The surface covered by the starting binder was a patch of beta strands on single-stranded DNA-binding protein from Terriglobales. It was mostly hydrophobic, with aliphatic side chains and a phenylalanine lying close to an acidic glutamate. The binder was a helical miniprotein of 67 residues.

Target sequence: MAKCVNKVILLGNVGKSPEIRNTRSGIVAELSLATNERRPDGHGGWQDHTEWHSLVAFGRAAEIISEYVRIGNPLFIEGKLRTKSWDDTNAGVKRYWTRVVVLNIVLLSSGDRHSSREKYQEEMGDAASPYAYIPDTQITADEIPF

Starting binder sequence: DDEFERILRIFQRFLRYNEGLSEEFAIRLVEAYRDVYRQLNPGQQRQFERFFRRKYRAFRRYMRRLQ

Computed backbone of the complex, before any changes:
């Protein structure tokens, strides 16, 4: 039974239109999500900083993103970190790319898009995403909410 | 919302006693959901509560079975 947590929680805005790809394993959606913060500037003042998060989604989550998610939309994301690595033969080093795998998404748009997204939100639970099943590491109980 | 805070307190206990997380980690995770909620407008809060109520209902039922 795993005793660790790999959980990412983000509330932010879509940074650019999602990129949608078809692969042998199914549809993949890639998008960026912006979060803003204030940081000390090193001189007694403050500066704004925007962090751009690389998100990837598969299966049902990718379909929902493809159909409903657009640049600027506010989103709540629940996901996990996943790091891809490969050998860069020309440079003689190993390279890494860490992205947030979307496990749950809440579409937070105000106003006029409720009809289609209400169906999505009613259907989406932790178990609804086909790629999001992490059988052993986050949760071992039958109905663990993450 | 008083109901959302109640759900978060129960969830914190669930994390500690059923998932074996330290109290510190459970508190921090719960605080992250609270921070999200506080930044939402009332309409968005209802959307978020519906999402979290699905999770709450599952673990709350589980907690009752363990009493």
């Amino acid at each position: 039974m795993a005793k660790c947590v790999n959980k990412v929680i983000l509330l932010g805005n879509v940074g650019k239109s999602p990129e949608i790809r078809n692969t042998r394993s199914g549809i993949v959606a890639e998008l960026s999500l912006a979060t803003n913060e204030r940081r000390p500037d090193g001189h007694g003042g403050w500066q704004d900083h925007t962090e751009w998060h690389s998100l990837v989604a598969f299966g049902r989550a990718a379909e929902i993103i493809s159909e409903y998610v657009r640049i600027g939309n506010p989103l709540f994301i629940e996901g996990k970190l996943r790091t891809k690595s490969w050998d860069d033969t020309n440079a003689g080093v190993k390279r890494y790319w860490t992205r947030v795998v979307v496990l749950n998404i809440v579409l937070l748009s105000s106003g006029d898009r409720h009809s289609s997204r209400e169906k999505y939100q009613e259907e989406m639970g932790d178990a609804a995403s086909p790629y999001a099943y992490i059988p052993d590491t986050q949760i071992t109980a039958d109905e663990i909410p993450f | 919302d008083d109901e959302f805070e109640r759900i978060l307190r129960i969830f914190q206990r669930f994390l500690r006693y059923n998932e074996g997380l330290s109290e510190e980690f459970a508190i921090r995770l719960v605080e992250a959901y609270r921070d999200v909620y506080r930044q939402l407008n009332p309409g968005q809060q209802r959307q978020f509560e519906r999402f979290f109520r699905r999770k709450y209902r599952a673990f709350r039922r589980y907690m009752r079975r363990l009493q």

Every complex described here was modeled, and every binding outcome was predicted from those models rather than measured.

The binder met the strands with its second and third helices. From helix 2, Y33, V36 and Q39 together covered the target's I9, L11 and F76. From helix 3, F48 and F51 also lay against F76, while Q44 and Q47 made hydrogen bonds to the target's backbone. Binder residues Y33 and K55 both engaged the target's E78. Each design was made by applying one or more swaps to the incumbent, the best design up to that point.

The first design carried K55F in helix 3 and came out behind the starting binder in the prediction. The lysine had formed a salt bridge with the target's E78, and with phenylalanine there the binder could not be placed reliably. The swap probably left an acidic group facing a hydrophobic ring that could neither balance its charge nor donate a hydrogen bond.

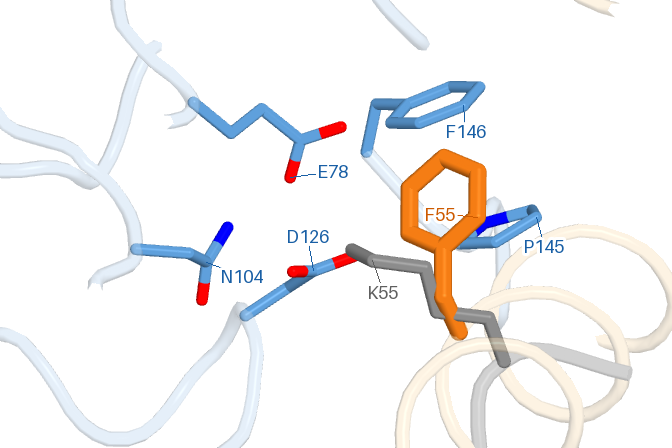
The K55F swap near target residues E78, N104 and F146, with the old side chain in gray, the new one in orange and the target's residues in blue. Each close-up shows one of several predicted models, with close polar atoms joined by dashes; the text follows the consensus of the predictions, so the two can differ.

Q39V, in helix 2, ranked about level with the incumbent. Glutamine had rested against the target's L11, whereas the shorter valine only grazed it, and the binder shifted. That contact seemed to matter little, and Q39 stayed.

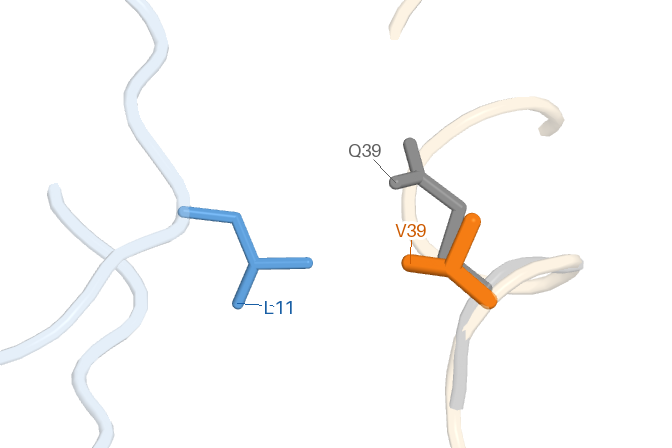
The Q39V swap beside the target's L11.

With F48W in helix 3, the prediction was essentially unchanged. Tryptophan lay against the target's F76, as phenylalanine had. The binder moved, so that its Q44 traded a hydrogen bond to the backbone of target L108 for one to that of S109, while its Q47 gained contact with L108 and a bond to the S109 backbone. The site evidently had room for a larger aromatic ring, but the rearrangement brought no net benefit and was not kept.

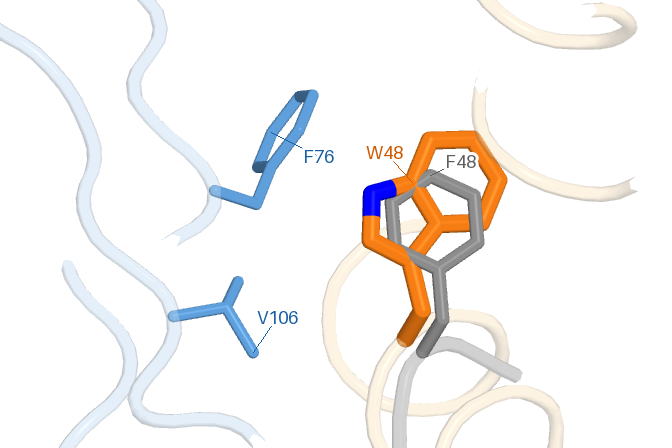
The F48W swap with target residues F76 and V106.

Pairing A32W in helix 2 with Q44L in helix 3 produced a predicted loss. A32 had only brushed the target's I9, while Q44 had both touched the target's L108 and hydrogen-bonded to its backbone. The new design had no dependable placement. Leucine's side chain could not make that bond, and tryptophan may have been too bulky for an alanine's place, but the two effects could not be separated.

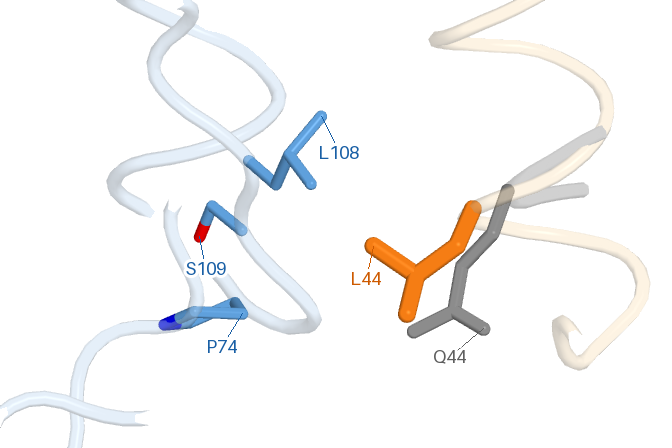
The Q44L swap with target residues P74, L108 and S109.

A design combining Q44Y and Q47M in helix 3 ranked worse. The two glutamines had bonded to the target's backbone at L108 and L107, respectively, and the model gave no clear arrangement for their replacements. Amide side chains suit exposed backbone because they can both donate and accept hydrogen bonds. Giving up both amides at once may have been costly, although neither swap was isolated.

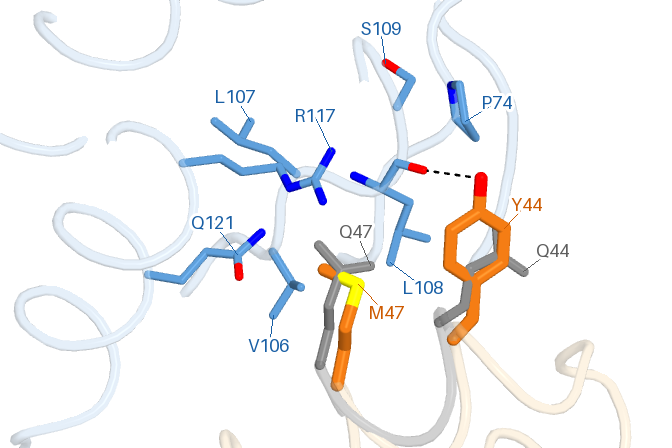
The Q44Y and Q47M swaps near target residues V106, L107, L108 and S109.

F11M in helix 1, together with Q44K, came out behind. F11 had made no lasting contact with the target, so any effect there may have come through the binder's own fold. Lysine at 44 put a charge in place of the amide that had bonded to the target's L108 backbone. No trustworthy complex emerged to show which mattered, and the starting binder remained the incumbent.

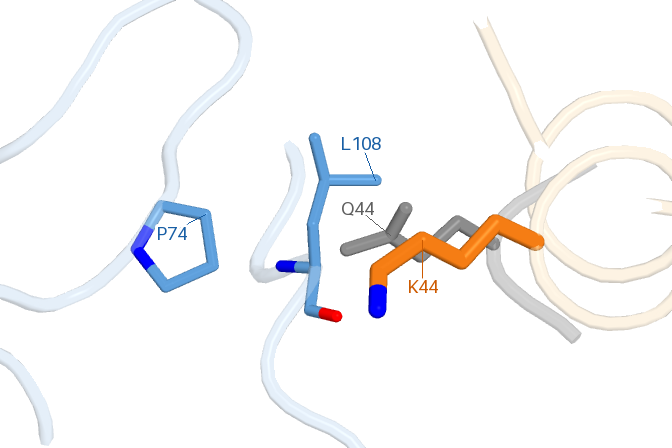
The Q44K swap with target residues P74 and L108.

R61Q, late in helix 3, brought neither a predicted gain nor a loss. The binder shifted, but neither arginine nor glutamine held a steady contact with the target. The charge at this position appeared dispensable, and the swap was not carried forward.

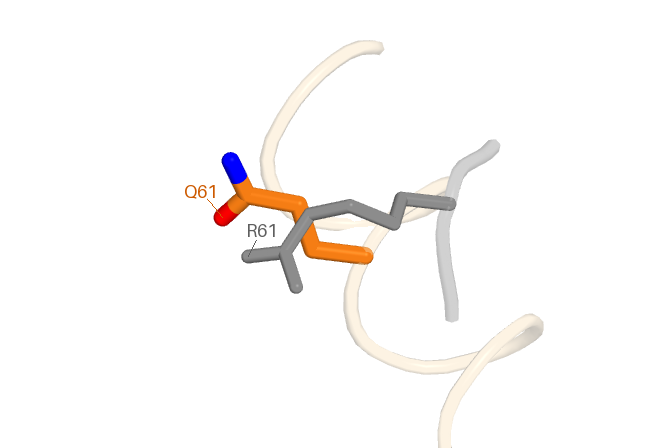
The R61Q swap, with no target residue close enough to be drawn.

The F48R design ranked worse than the incumbent. Phenylalanine had sat against the target's F76, and with arginine the binder's position became uncertain. Since tryptophan had been tolerated here, size alone was an unlikely cause. More plausibly, a charged group that prefers water was a poor partner for this hydrophobic surface.

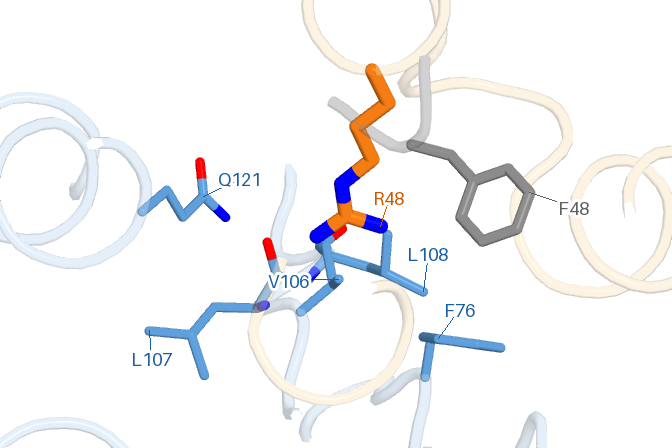
The F48R swap near target residues F76, V106, L107 and L108.

A predicted loss followed Y33L in helix 2. Tyrosine had done two jobs, covering the target's I9 and F76 with its ring and bonding to E78 with its hydroxyl. Leucine kept the hydrophobic character but offered neither ring nor hydroxyl, and the design found no well-defined place on the target. Either missing feature could have been responsible.

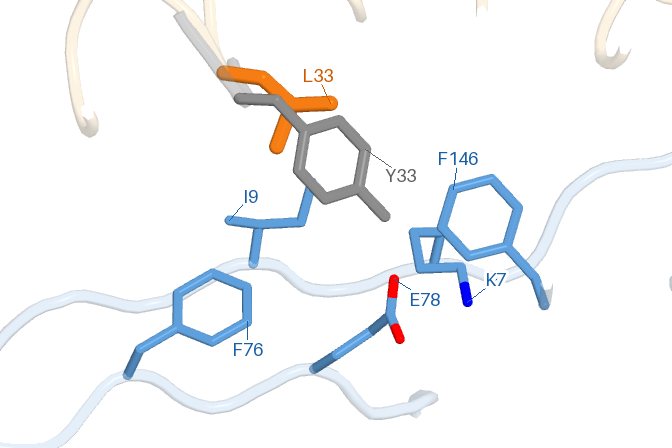
The Y33L swap with target residues K7, I9, F76 and E78.

Y33F also came out behind in the prediction. Phenylalanine preserved the ring and removed only the hydroxyl, yet this binder could not be positioned with confidence either. That pointed to the hydrogen bond with the target's E78. A carboxylate at an interface loses some of its water, and a tyrosine hydroxyl can stand in for it.

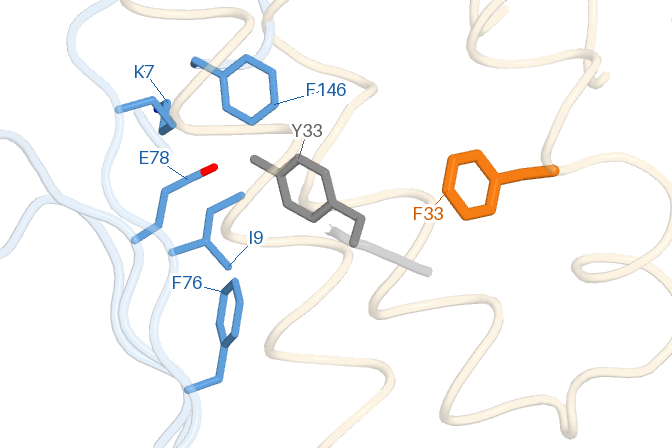
The Y33F swap near target residues I9, F76, E78 and F146.

F52M, in helix 3, ranked better and became the incumbent. Neither the old nor the new side chain touched the target consistently, so direct contacts did not explain the result. The binder shifted, however, and its Y33 now lay against the target's E78 as well as bonding to it. The more flexible methionine may have let the helices settle differently.

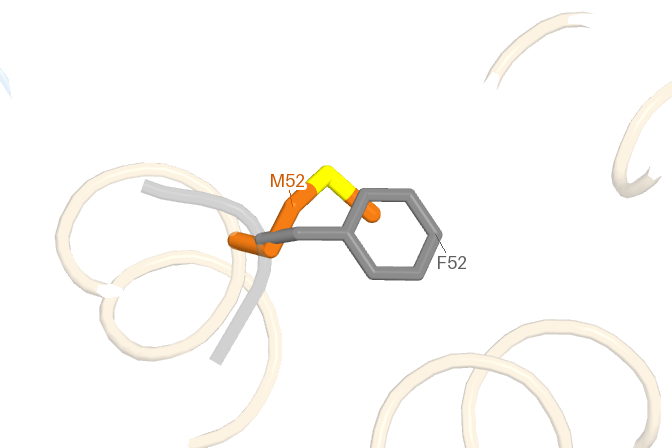
The F52M swap, with no target residue near enough to be shown.

Adding Q47I to that design gave a predicted gain, and the swap was kept. In the incumbent, Q47 had made hydrogen bonds to the target's L107 backbone and to S110. Isoleucine gave these up and only skimmed the target's V106, L107, S110, G111 and Y133. As the binder moved, its F59 and Y62, farther along helix 3, met P145 and I144 in the target's C-terminal tail. The benefit may have come from those distant contacts, and it showed that position 47 did not need an amide in this design.

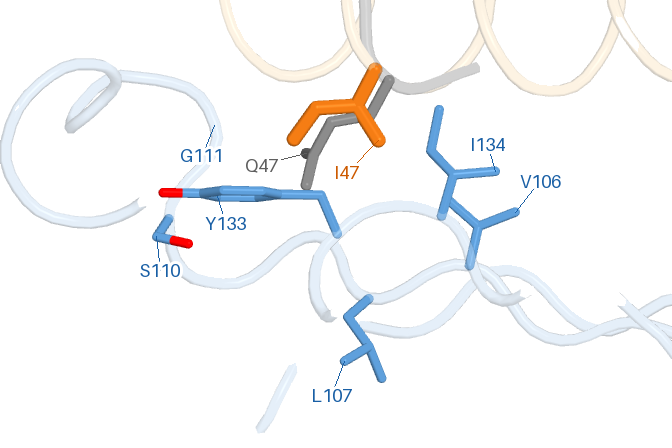
The Q47I swap with target residues V106, L107, S110, G111 and Y133.

L21Y, in the loop after helix 1, and F51Y, in helix 3, came out ahead as a pair, and both passed into the incumbent. Y21 kept leucine's contact with the target's V5 and also reached K3. Y51 retained the ring contacts with the target's F76, N104 and V106, added I134, and hydrogen-bonded to E78. It thus echoed the binder's Y33, with a ring on the hydrophobic patch and a hydroxyl at the acid. Both swaps added contacts, so neither could take sole credit.

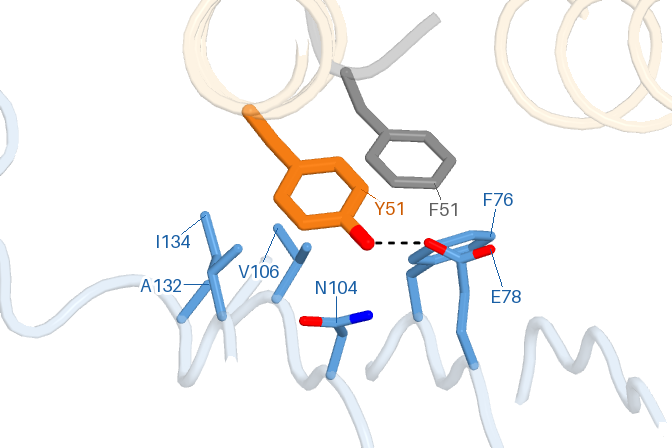
The F51Y swap with target residues F76, E78, N104, V106 and I134.

V36K in helix 2, combined with Q44K, led to a large predicted loss. V36 had been in contact with the target's F76, and Q44 with L108 and its backbone. With two lysines, the model settled on no reliable complex. Burying a charge beside F76 was a likely penalty, as with F48R, but Q44K had appeared in an earlier losing pair and could have contributed too.

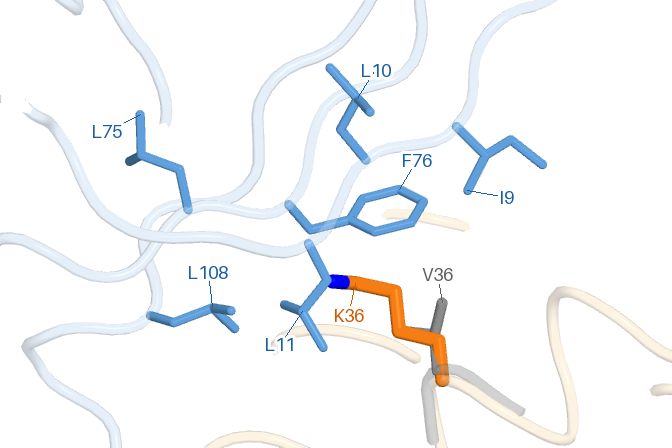
The V36K swap near target residues I9, L11, F76 and L108.

Y33F was tried again, now in the incumbent carrying Y51, and ranked far worse. The binder shifted, and F33 still covered the target's I9 and F76, but it lost both the hydrogen bond and the close contact with E78. This strengthened the inference that the hydroxyl at 33 was important. A second tyrosine at 51 was evidently no substitute.

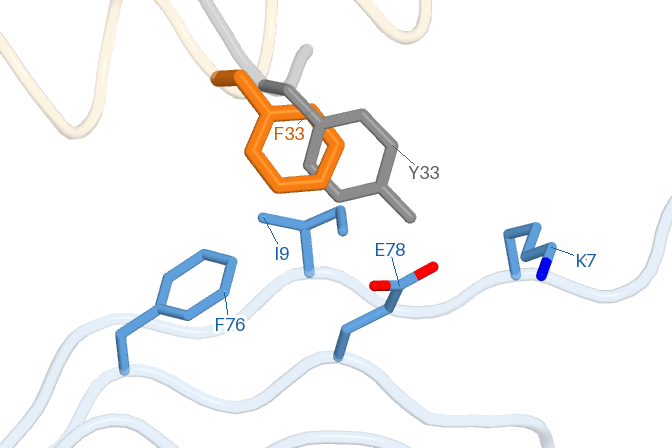
The Y33F swap with target residues K7, I9, F76 and E78.

The design with E19L in helix 1 and R60E in helix 3 came out ahead and replaced the incumbent. Residue 19 bonded to the target's K3 through its own backbone both before and after, and residue 60 had no steady target contact in either form. The new contacts arose elsewhere: the binder's F14 met the target's P145, and its L15 and F25 met I144. The swaps may have helped the binder accommodate the target's tail, but their own contacts did not explain the gain or reveal which one mattered.

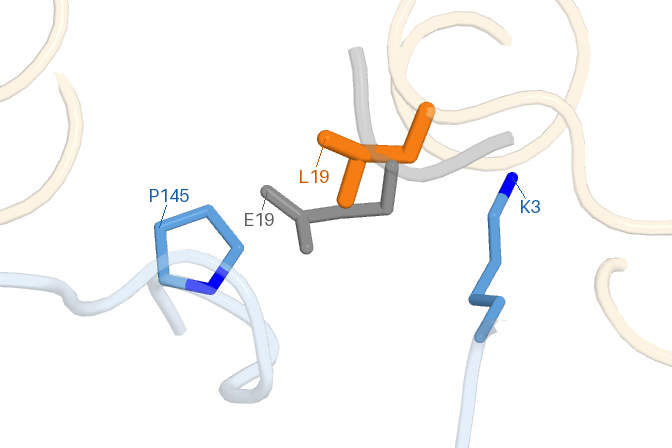
The E19L swap with target residues K3 and P145.

That design was the best overall and ranked far better than the starting binder in the prediction. It carried E19L, L21Y, Q47I, F51Y, F52M and R60E, and its interface was modeled with confidence.

Final binder sequence: DDEFERILRIFQRFLRYNLGYSEEFAIRLVEAYRDVYRQLNPGQQRIFERYMRRKYRAFERYMRRLQ

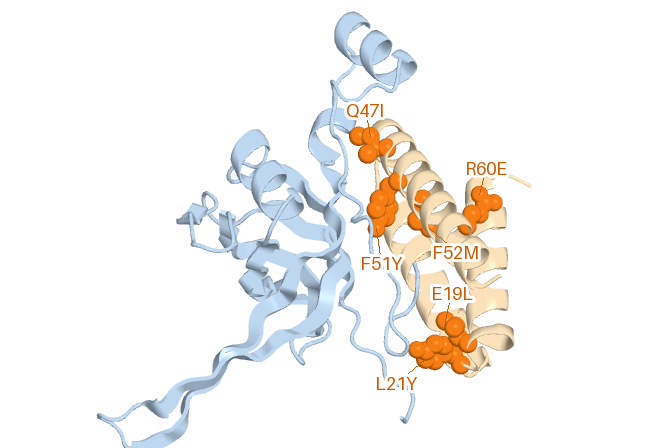
The whole final complex, with the target in pale blue, the binder in pale orange and the side chains that differ from the start as orange spheres.

Taken together, the predictions favored a binder that covered the target's hydrophobic strands while supplying polar partners for E78. The clearest requirement was tyrosine at binder position 33, hydroxyl included. Lysine at 55 supplied a salt bridge to the same glutamate, despite lying near the target's like-charged K7, and tyrosine at 51 added a hydrogen bond. Against the target's F76, the favored design kept a small hydrophobic valine at 36 and an aromatic ring at 48, where phenylalanine and tryptophan had ranked alike.

Around that center, the predictions favored isoleucine at 47 and methionine at 52, both perhaps acting through the way the binder sat. In the final model, the binder's Y21 lay against the target's K3 and V5, and its F11, F14, L15, F25, F59 and Y62 offered a largely hydrophobic surface to the target's tail around I144, P145 and F146. Glutamine remained the safer choice at 44, beside the target's L108, although it was only ever replaced alongside another swap and its backbone bond was absent from the final model. The changes to avoid, as predicted, were removing the partners of E78 at binder positions 33 and 55, and placing a positive charge against the hydrophobic patch at 48 or, less certainly, at 36.